Tuning a minibinder against the ribosomal N-acetyltransferase YdaF

The target was YdaF from Bacillaceae, with this sequence: MFEYKIDEELSLKMIDHQDAEELFDLSDRSRDHIRTWLPWINFTKEVEDTRNYIKMCLRRFAENDGLTVCILYHGKIAGVVDFHEMDKKNNVTSIGYWMGDEYKGRGLLTRACRVLCHYAFEELGMNRIEIRAASKNIKSRGVPERLGFKQEGVIRQAALLYDEYTDHVVYGILKEEWRKKEAHI

The starting binder was a helical protein of 64 residues: SIFEALALLNKEVENSENKLEALKLYKKKLEELEKKGKIKDFLTEKEYKEFIKFIEFVIEAQEE

Predicted complex (target, then binder):
């Protein structure tokens, strides 16, 4: 598999069609928790829905409009991280993610996002990375906070989720800020 | 590293008006370098095979 090893237990691989059954099984086992903030799971009813999602991920990569990786923990898919918006004019991208229930609380997502931030700034030439999270999704907000992103604002009623409007918190970090943070390590 | 290979691919695709054809052309360039024994300067044999397979998946998705 086309993968980047972070350490002995953790790696990232580019999503592809070989991941469909394992990824569907993970998402299906984690459905109740994913559903809380990510309603797409309600439309992922069988493996073929996951295959269609993977096809979309590959098409976005082909258009240079996104990149989607699976997080592998001891060779098993533990979650997904993506760049889901690439503004090549302004050098801005956005990170999204979800983890399987049994893989939460282990710092895996933060470690994966750190690698992807490095990639975006140093290899893709991005100047700014954004993470948006529902204001009440405390676990999701923890990731940019631990990575040293600045909380830049709240977009009021940014999304309609199960007939309720939800606020989104916007986190951002700049290339120069990222480099200073990494240099002190 | 695979991220360096991905970044070079993304750069080539971004500079093209026909992204599907750019992907196909880049794959062909990689295959020619492999035949000449030059790919080992960038990727291990395993990484090369995996990268080619990934590019094929991307091309297939775009053609559908």
């Amino acid at each position: 598999m086309f993968e980047y090893k972070i350490d002995e237990e953790l790696s990232l691989k580019m999503i592809d069609h070989q991941d469909a059954e394992e990824l569907f099984d993970l998402s299906d086992r984690s459905r109740d928790h994913i559903r809380t903030w990510l309603p797409w799971i309600n439309f992922t009813k069988e493996v073929e829905d996951t295959r269609n999602y993977i096809k979309m991920c590959l098409r976005r990569f082909a258009e240079n409009d996104g990149l989607t990786v699976c997080i592998l923990y001891h060779g098993k898919i533990a979650g997904v991280v993506d760049f889901h918006e690439m503004d090549k004019k302004n050098n801005v991208t956005s990170i999204g993610y979800w983890m399987g229930d049994e893989y939460k609380g282990r710092g895996l997502l933060t470690r994966a996002c750190r690698v992807l931030c490095h990639y975006a700034f140093e290899e893709l030439g991005m100047n700014r990375i954004e993470i948006r999270a529902a204001s009440k999704n405390i676990k999701s907000r923890g990731v940019p906070e631990r990575l040293g992103f600045k909380q830049e604002g709240v977009i009021r009623q940014a999304a309609l989720l199960y007939d309720e409007y939800t606020d989104h918190v916007v986190y951002g970090i700049l290339k120069e800020e990222w480099r200073k943070k990494e240099a002190h390590i | 590293s695979i991220f360096e290979a991905l970044a070079l691919l993304n750069k080539e695709v971004e500079n093209s008006e026909n992204k599907l054809e750019a992907l196909k052309l880049y794959k062909k360039k990689l295959e020619e370098l492999e035949k000449k024994g030059k790919i080992k300067d960038f990727l291990t044999e395993k990484e090369y095979k995996e990268f080619i397979k990934f590019i094929e998946f991307v091309i297939e998705a775009q053609e559908e």

The site on YdaF combined nonpolar and aromatic side chains, including F2, Y4, M14, L58, F61 and Y119, with polar ones such as D16, K55, E63, N64 and E123. The binder met it mainly through helices 1 and 4, with a smaller contribution from helix 2.

All structures and binding effects described here came from computation, not measurement. Each design was made from the best one so far, called the reference, and compared with it. The starting binder was the first reference.

When F3→V and F51→W were put into the binder, predicted affinity fell sharply. In the reference, F3 on helix 1 lay against target Y4, V115, L116 and Y119, and F51 on helix 4 touched target F2. The design could not be placed reliably on the target, and the effects of shrinking one side chain and enlarging the other could not be separated. Neither mutation was kept.

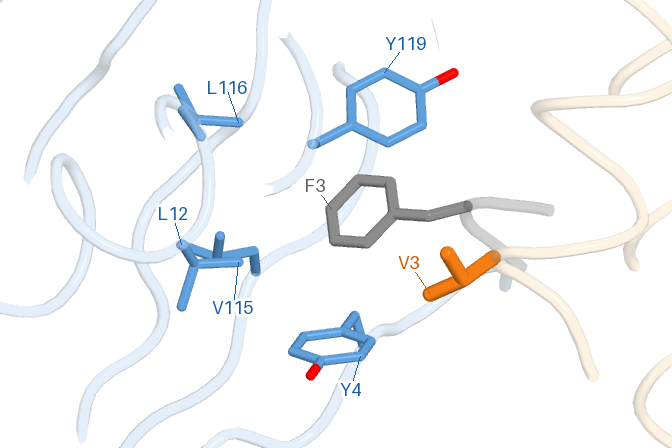
F3→V near target Y4, V115, L116 and Y119, with the old side chain gray, the new one orange and target residues blue. Only one of the repeated predictions is pictured each time, with dashes for its possible hydrogen bonds; the text counts only contacts that most of the models share.

With F54→W on helix 4, predicted affinity improved over the reference. The phenylalanine had contacted target F2, M14, L58 and F61. Tryptophan gave up F2 but reached target D16 and L67 and hydrogen-bonded to the backbone of I15. Its larger ring carries an NH donor, which probably suited this nonpolar patch with a backbone group at its edge. Elsewhere, binder E50 gained a hydrogen bond to the target F2 backbone, while helix 1 lost some contact with target F2 and N64. This design became the reference.

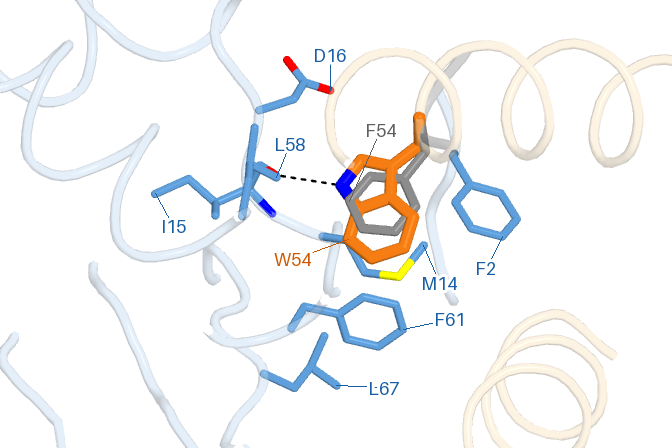
F54→W among target F2, M14, I15, D16, L58, F61 and L67.

The effect of E4→D with L23→A on modelled binding was strongly negative. Binder E4 on helix 1 had sat near the similarly charged target E123, and L23 on helix 2 had rested on target A62. Aspartate retained the negative charge and alanine removed nonpolar bulk, but no dependable complex emerged to show which mattered. Both were dropped.

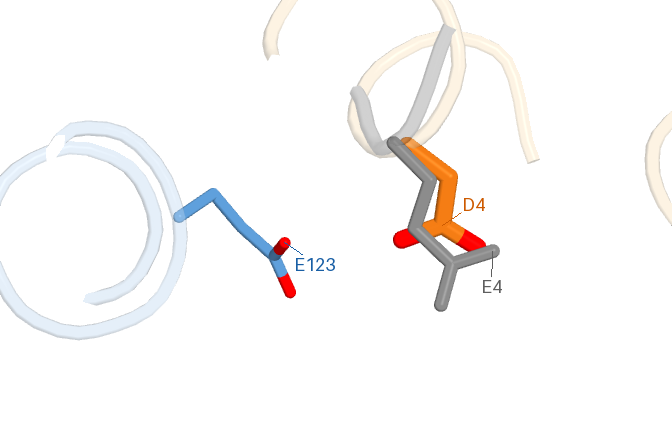
E4→D beside target E123.

A7→V on helix 1 greatly destabilized the predicted complex. The alanine had touched target E123. Valine also touched target Y119, but binder F3 lost its contact with target L116. A branched side chain may have been too bulky here, nudging the helix out of position. Alanine stayed.

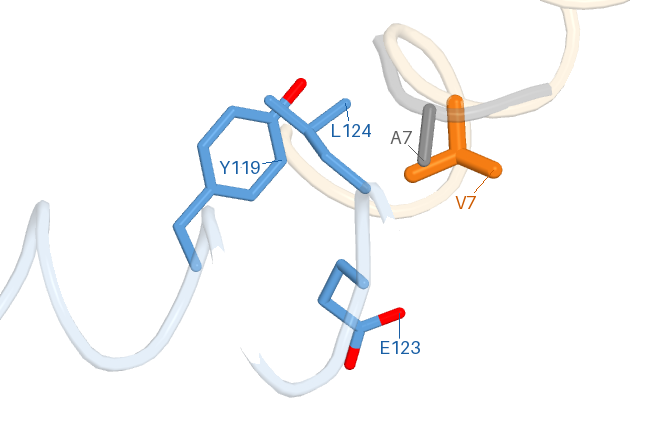
A7→V near target Y119, E123 and L124.

The consequence of F51→Y was much weaker predicted binding. The original ring on helix 4 lay against target F2, and the mutant had no trustworthy binding arrangement. Tyrosine adds only a hydroxyl, so the position may have lacked either room or a hydrogen-bond partner for that group. The reference was unchanged.

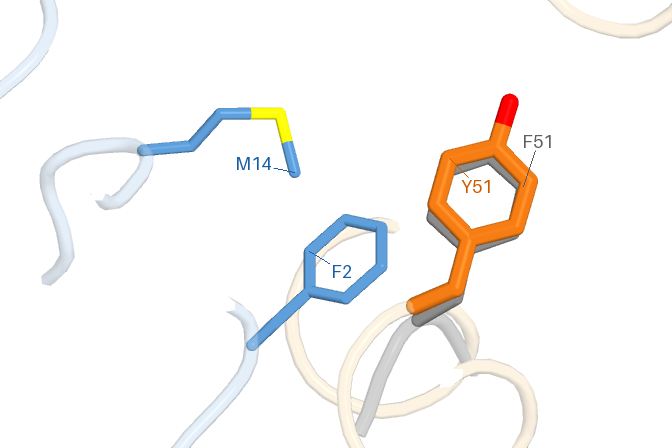
F51→Y overlaid on the earlier design's pose, with target F2 and M14.

E4→T on helix 1 was computed to be roughly affinity-neutral. Threonine removed the negative charge near target E123 and only grazed that residue, while binder F57 lost contact with target Q18. The repulsion may have cost little, or its relief may have been offset. The mutation was not carried forward.

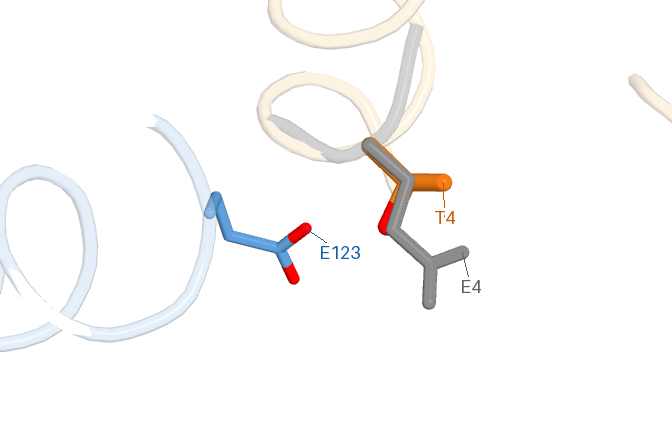
E4→T beside target E123.

When K19→W went into helix 2, expected affinity dropped steeply. The lysine had lain against target E63, where a flexible, positive side chain is a natural neighbor. A bulky neutral ring plausibly suited that acidic surface less well, though the modelled complex was too uncertain to confirm this. Lysine was retained.

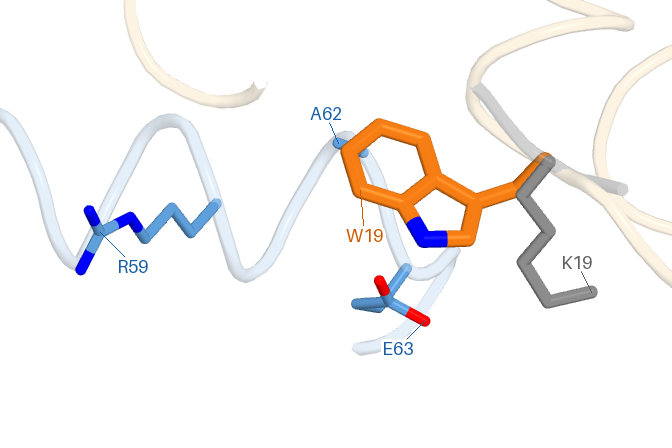
K19→W overlaid on the earlier design's pose, with target R59, A62 and E63.

With F3→L and N10→Q, both on helix 1, predicted affinity rose above that of the reference. Leucine kept target Y4 and Y119 but let go of L12, V115 and L116. Glutamine preserved the asparagine's contacts with target F61 and L124 and its hydrogen bond to Y119, and the longer chain now also lay against Y119.

Nearby, the backbone of binder A7 gained a hydrogen bond to target Y119, and binder K11 gained one to the target E123 backbone, although binder E50 lost its bond to target F2. Helix 1 seemed to have settled more favorably, but this design alone could not credit either mutation. Both joined W54 in the new reference.

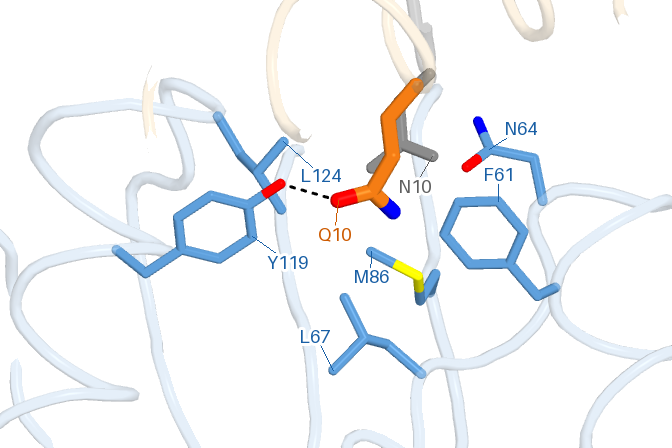
N10→Q among target F61, N64, Y119 and L124.

The effect of E14→R with E64→R on computed binding was severely negative. E14 on binder helix 1 had hydrogen-bonded to target N64 and touched K88, while E64 at the binder's tail had formed a salt bridge with target K55. No reliable complex was obtained. Placing positive charges near those lysines probably caused repulsion, though either reversal could have been responsible. Both glutamates stayed.

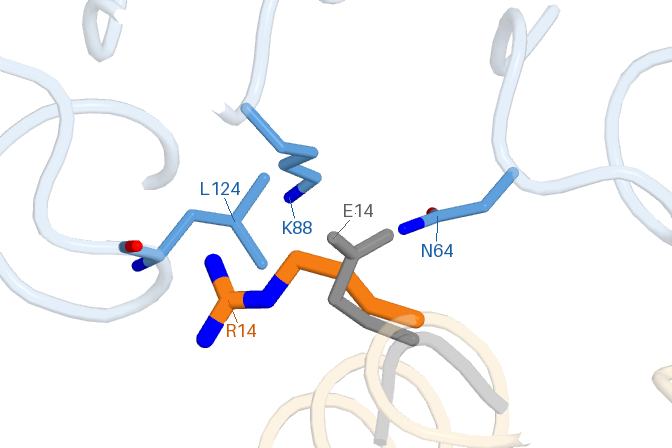
E14→R overlaid on the earlier design's pose, with target N64, K88 and L124.

F57→R on helix 4 left the predicted stability of the complex about the same. Phenylalanine had rested on target D16 and Q18. Arginine lost Q18 but stayed against D16 and formed a salt bridge with it. That seemed an even trade, perhaps because water competes for surface charges. The reference kept F57.

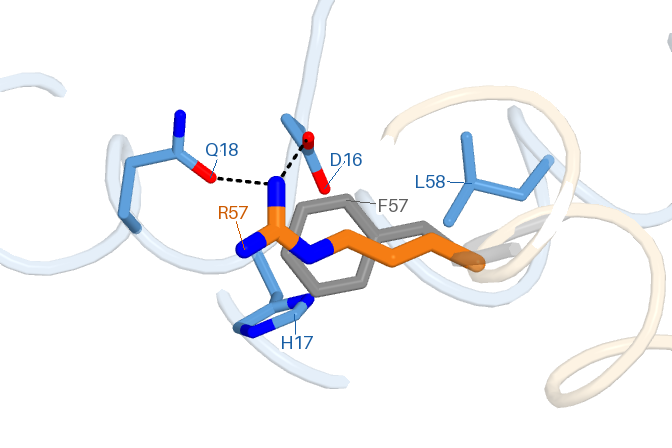
F57→R near target D16, H17, Q18 and L58.

As a consequence of L9→W on helix 1, modelled binding weakened greatly. Both side chains touched target F61, but with tryptophan, binder A7 lost its hydrogen bond to target Y119, binder Q10 its packing against Y119, and binder E14 its hydrogen bond to target N64. The large ring apparently disturbed the fit along the helix, and it was discarded.

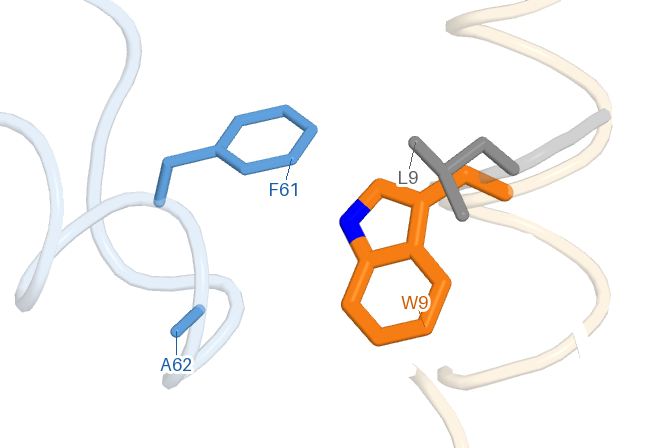
L9→W beside target F61 and A62.

E50→M on helix 4 was predicted to be affinity-reducing. Glutamate had both touched target M1 and hydrogen-bonded to its backbone. Methionine kept the contact without the bond, suggesting that this position needed a good hydrogen-bond acceptor. The mutation was not adopted.

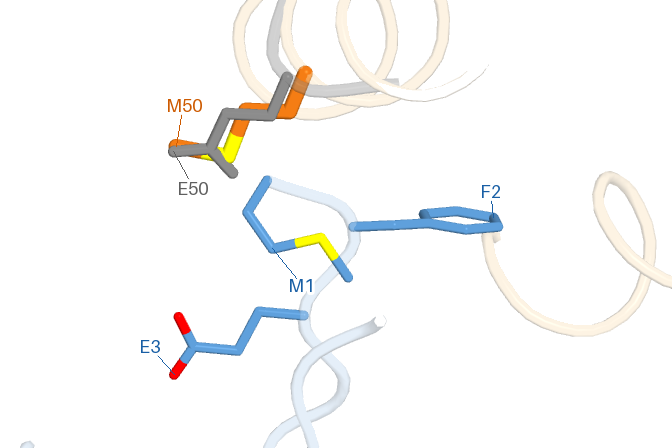
E50→M near target M1, F2 and E3.

When L9→Q was put into helix 1, computed affinity fell a long way. The leucine had leaned on target F61, and the mutant gave no credible placement. An amide is probably a poor substitute for hydrocarbon against that ring. Together with L9→W, this suggested a need for a nonpolar side chain of moderate size, and leucine remained.

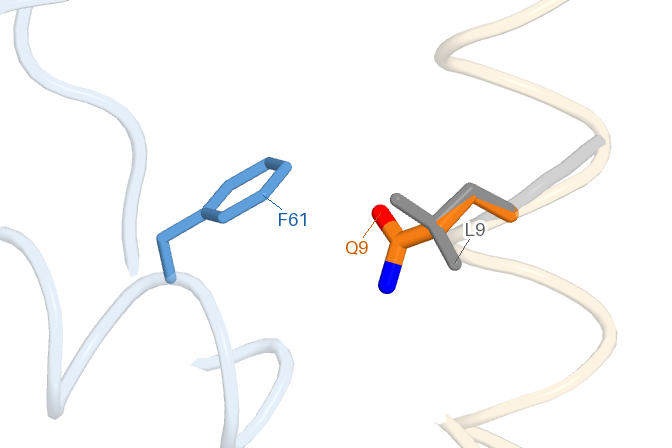
L9→Q beside target F61.

With E50→D, predicted affinity improved on the reference. Aspartate preserved the contact with target M1 and the hydrogen bond to its backbone, and it also touched target F2. Unlike methionine, it retained the carboxylate, and its shorter reach may have let helix 4 fit more snugly against the start of the target chain. This design became the reference.

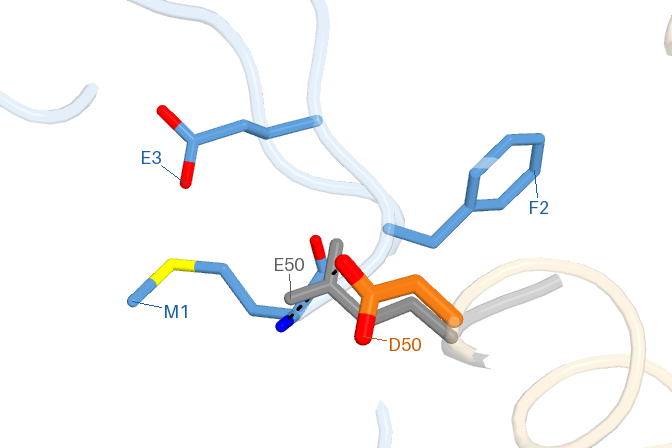
E50→D near target M1, F2 and E3.

The effect of F57→I on expected binding was about neutral. Isoleucine kept target D16 and exchanged Q18 for L58, while binder L6 lost contact with target L67. Aromatic, charged and branched side chains had now fared alike, suggesting a tolerant position on helix 4. Phenylalanine stayed.

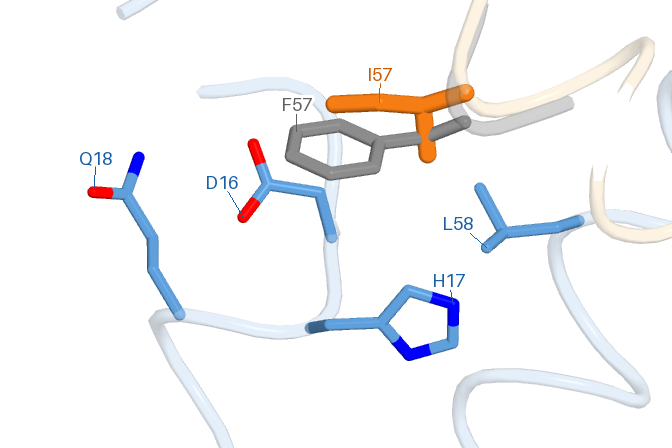
F57→I near target D16, H17, Q18 and L58.

L3→F, which restored the starting residue on helix 1, destabilized the predicted complex. Phenylalanine added target V115 to the leucine's contacts with Y4 and Y119, but binder Q10 lost its hydrogen bond to target N64 and its packing against Y119. This isolated position 3 and showed that leucine contributed, at least alongside Q10, perhaps by leaving the helix better seated. Leucine was kept.

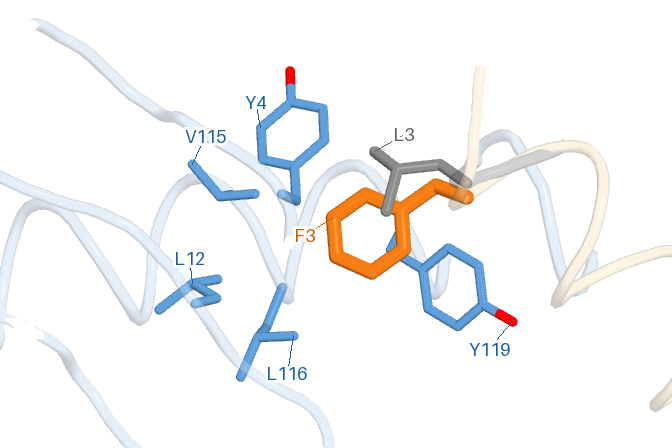
L3→F among target Y4, L12, V115, L116 and Y119.

The best design carried F3→L, N10→Q, E50→D and F54→W, and was predicted to bind far better than the start: SILEALALLQKEVENSENKLEALKLYKKKLEELEKKGKIKDFLTEKEYKDFIKWIEFVIEAQEE

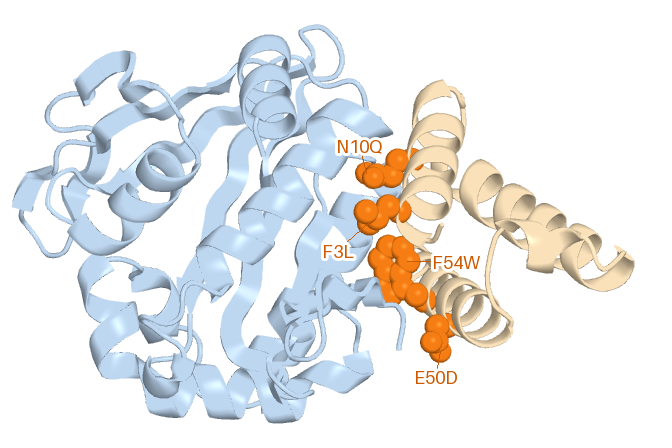
The final complex, with the target pale blue, the binder pale orange and side chains that differ from the start as orange spheres.

On binder helix 1, the predictions favored a close fit over added bulk: leucine at 3 against target Y4 and Y119, a small alanine at 7, and leucine at 9 against target F61. Glutamine at 10, tested only in combination, hydrogen-bonded to target N64 and Y119. On helix 4, they favored a short acidic side chain at 50 for the target M1 backbone, phenylalanine at 51 against target F2, and tryptophan at 54 to pair nonpolar contact with a bond to the target I15 backbone. Binder I2, L6 and V58 supplied further nonpolar contact but were never varied, while position 57 tolerated arginine or isoleucine and position 4 tolerated threonine.

The predictions argued against larger side chains at binder positions 3, 7 and 9, glutamine at 9, tryptophan at 19, methionine at 50 and tyrosine at 51. They also disfavored F3→V with F51→W, E4→D with L23→A, and the joint charge reversal at 14 and 64, where the preferred glutamates faced target lysines.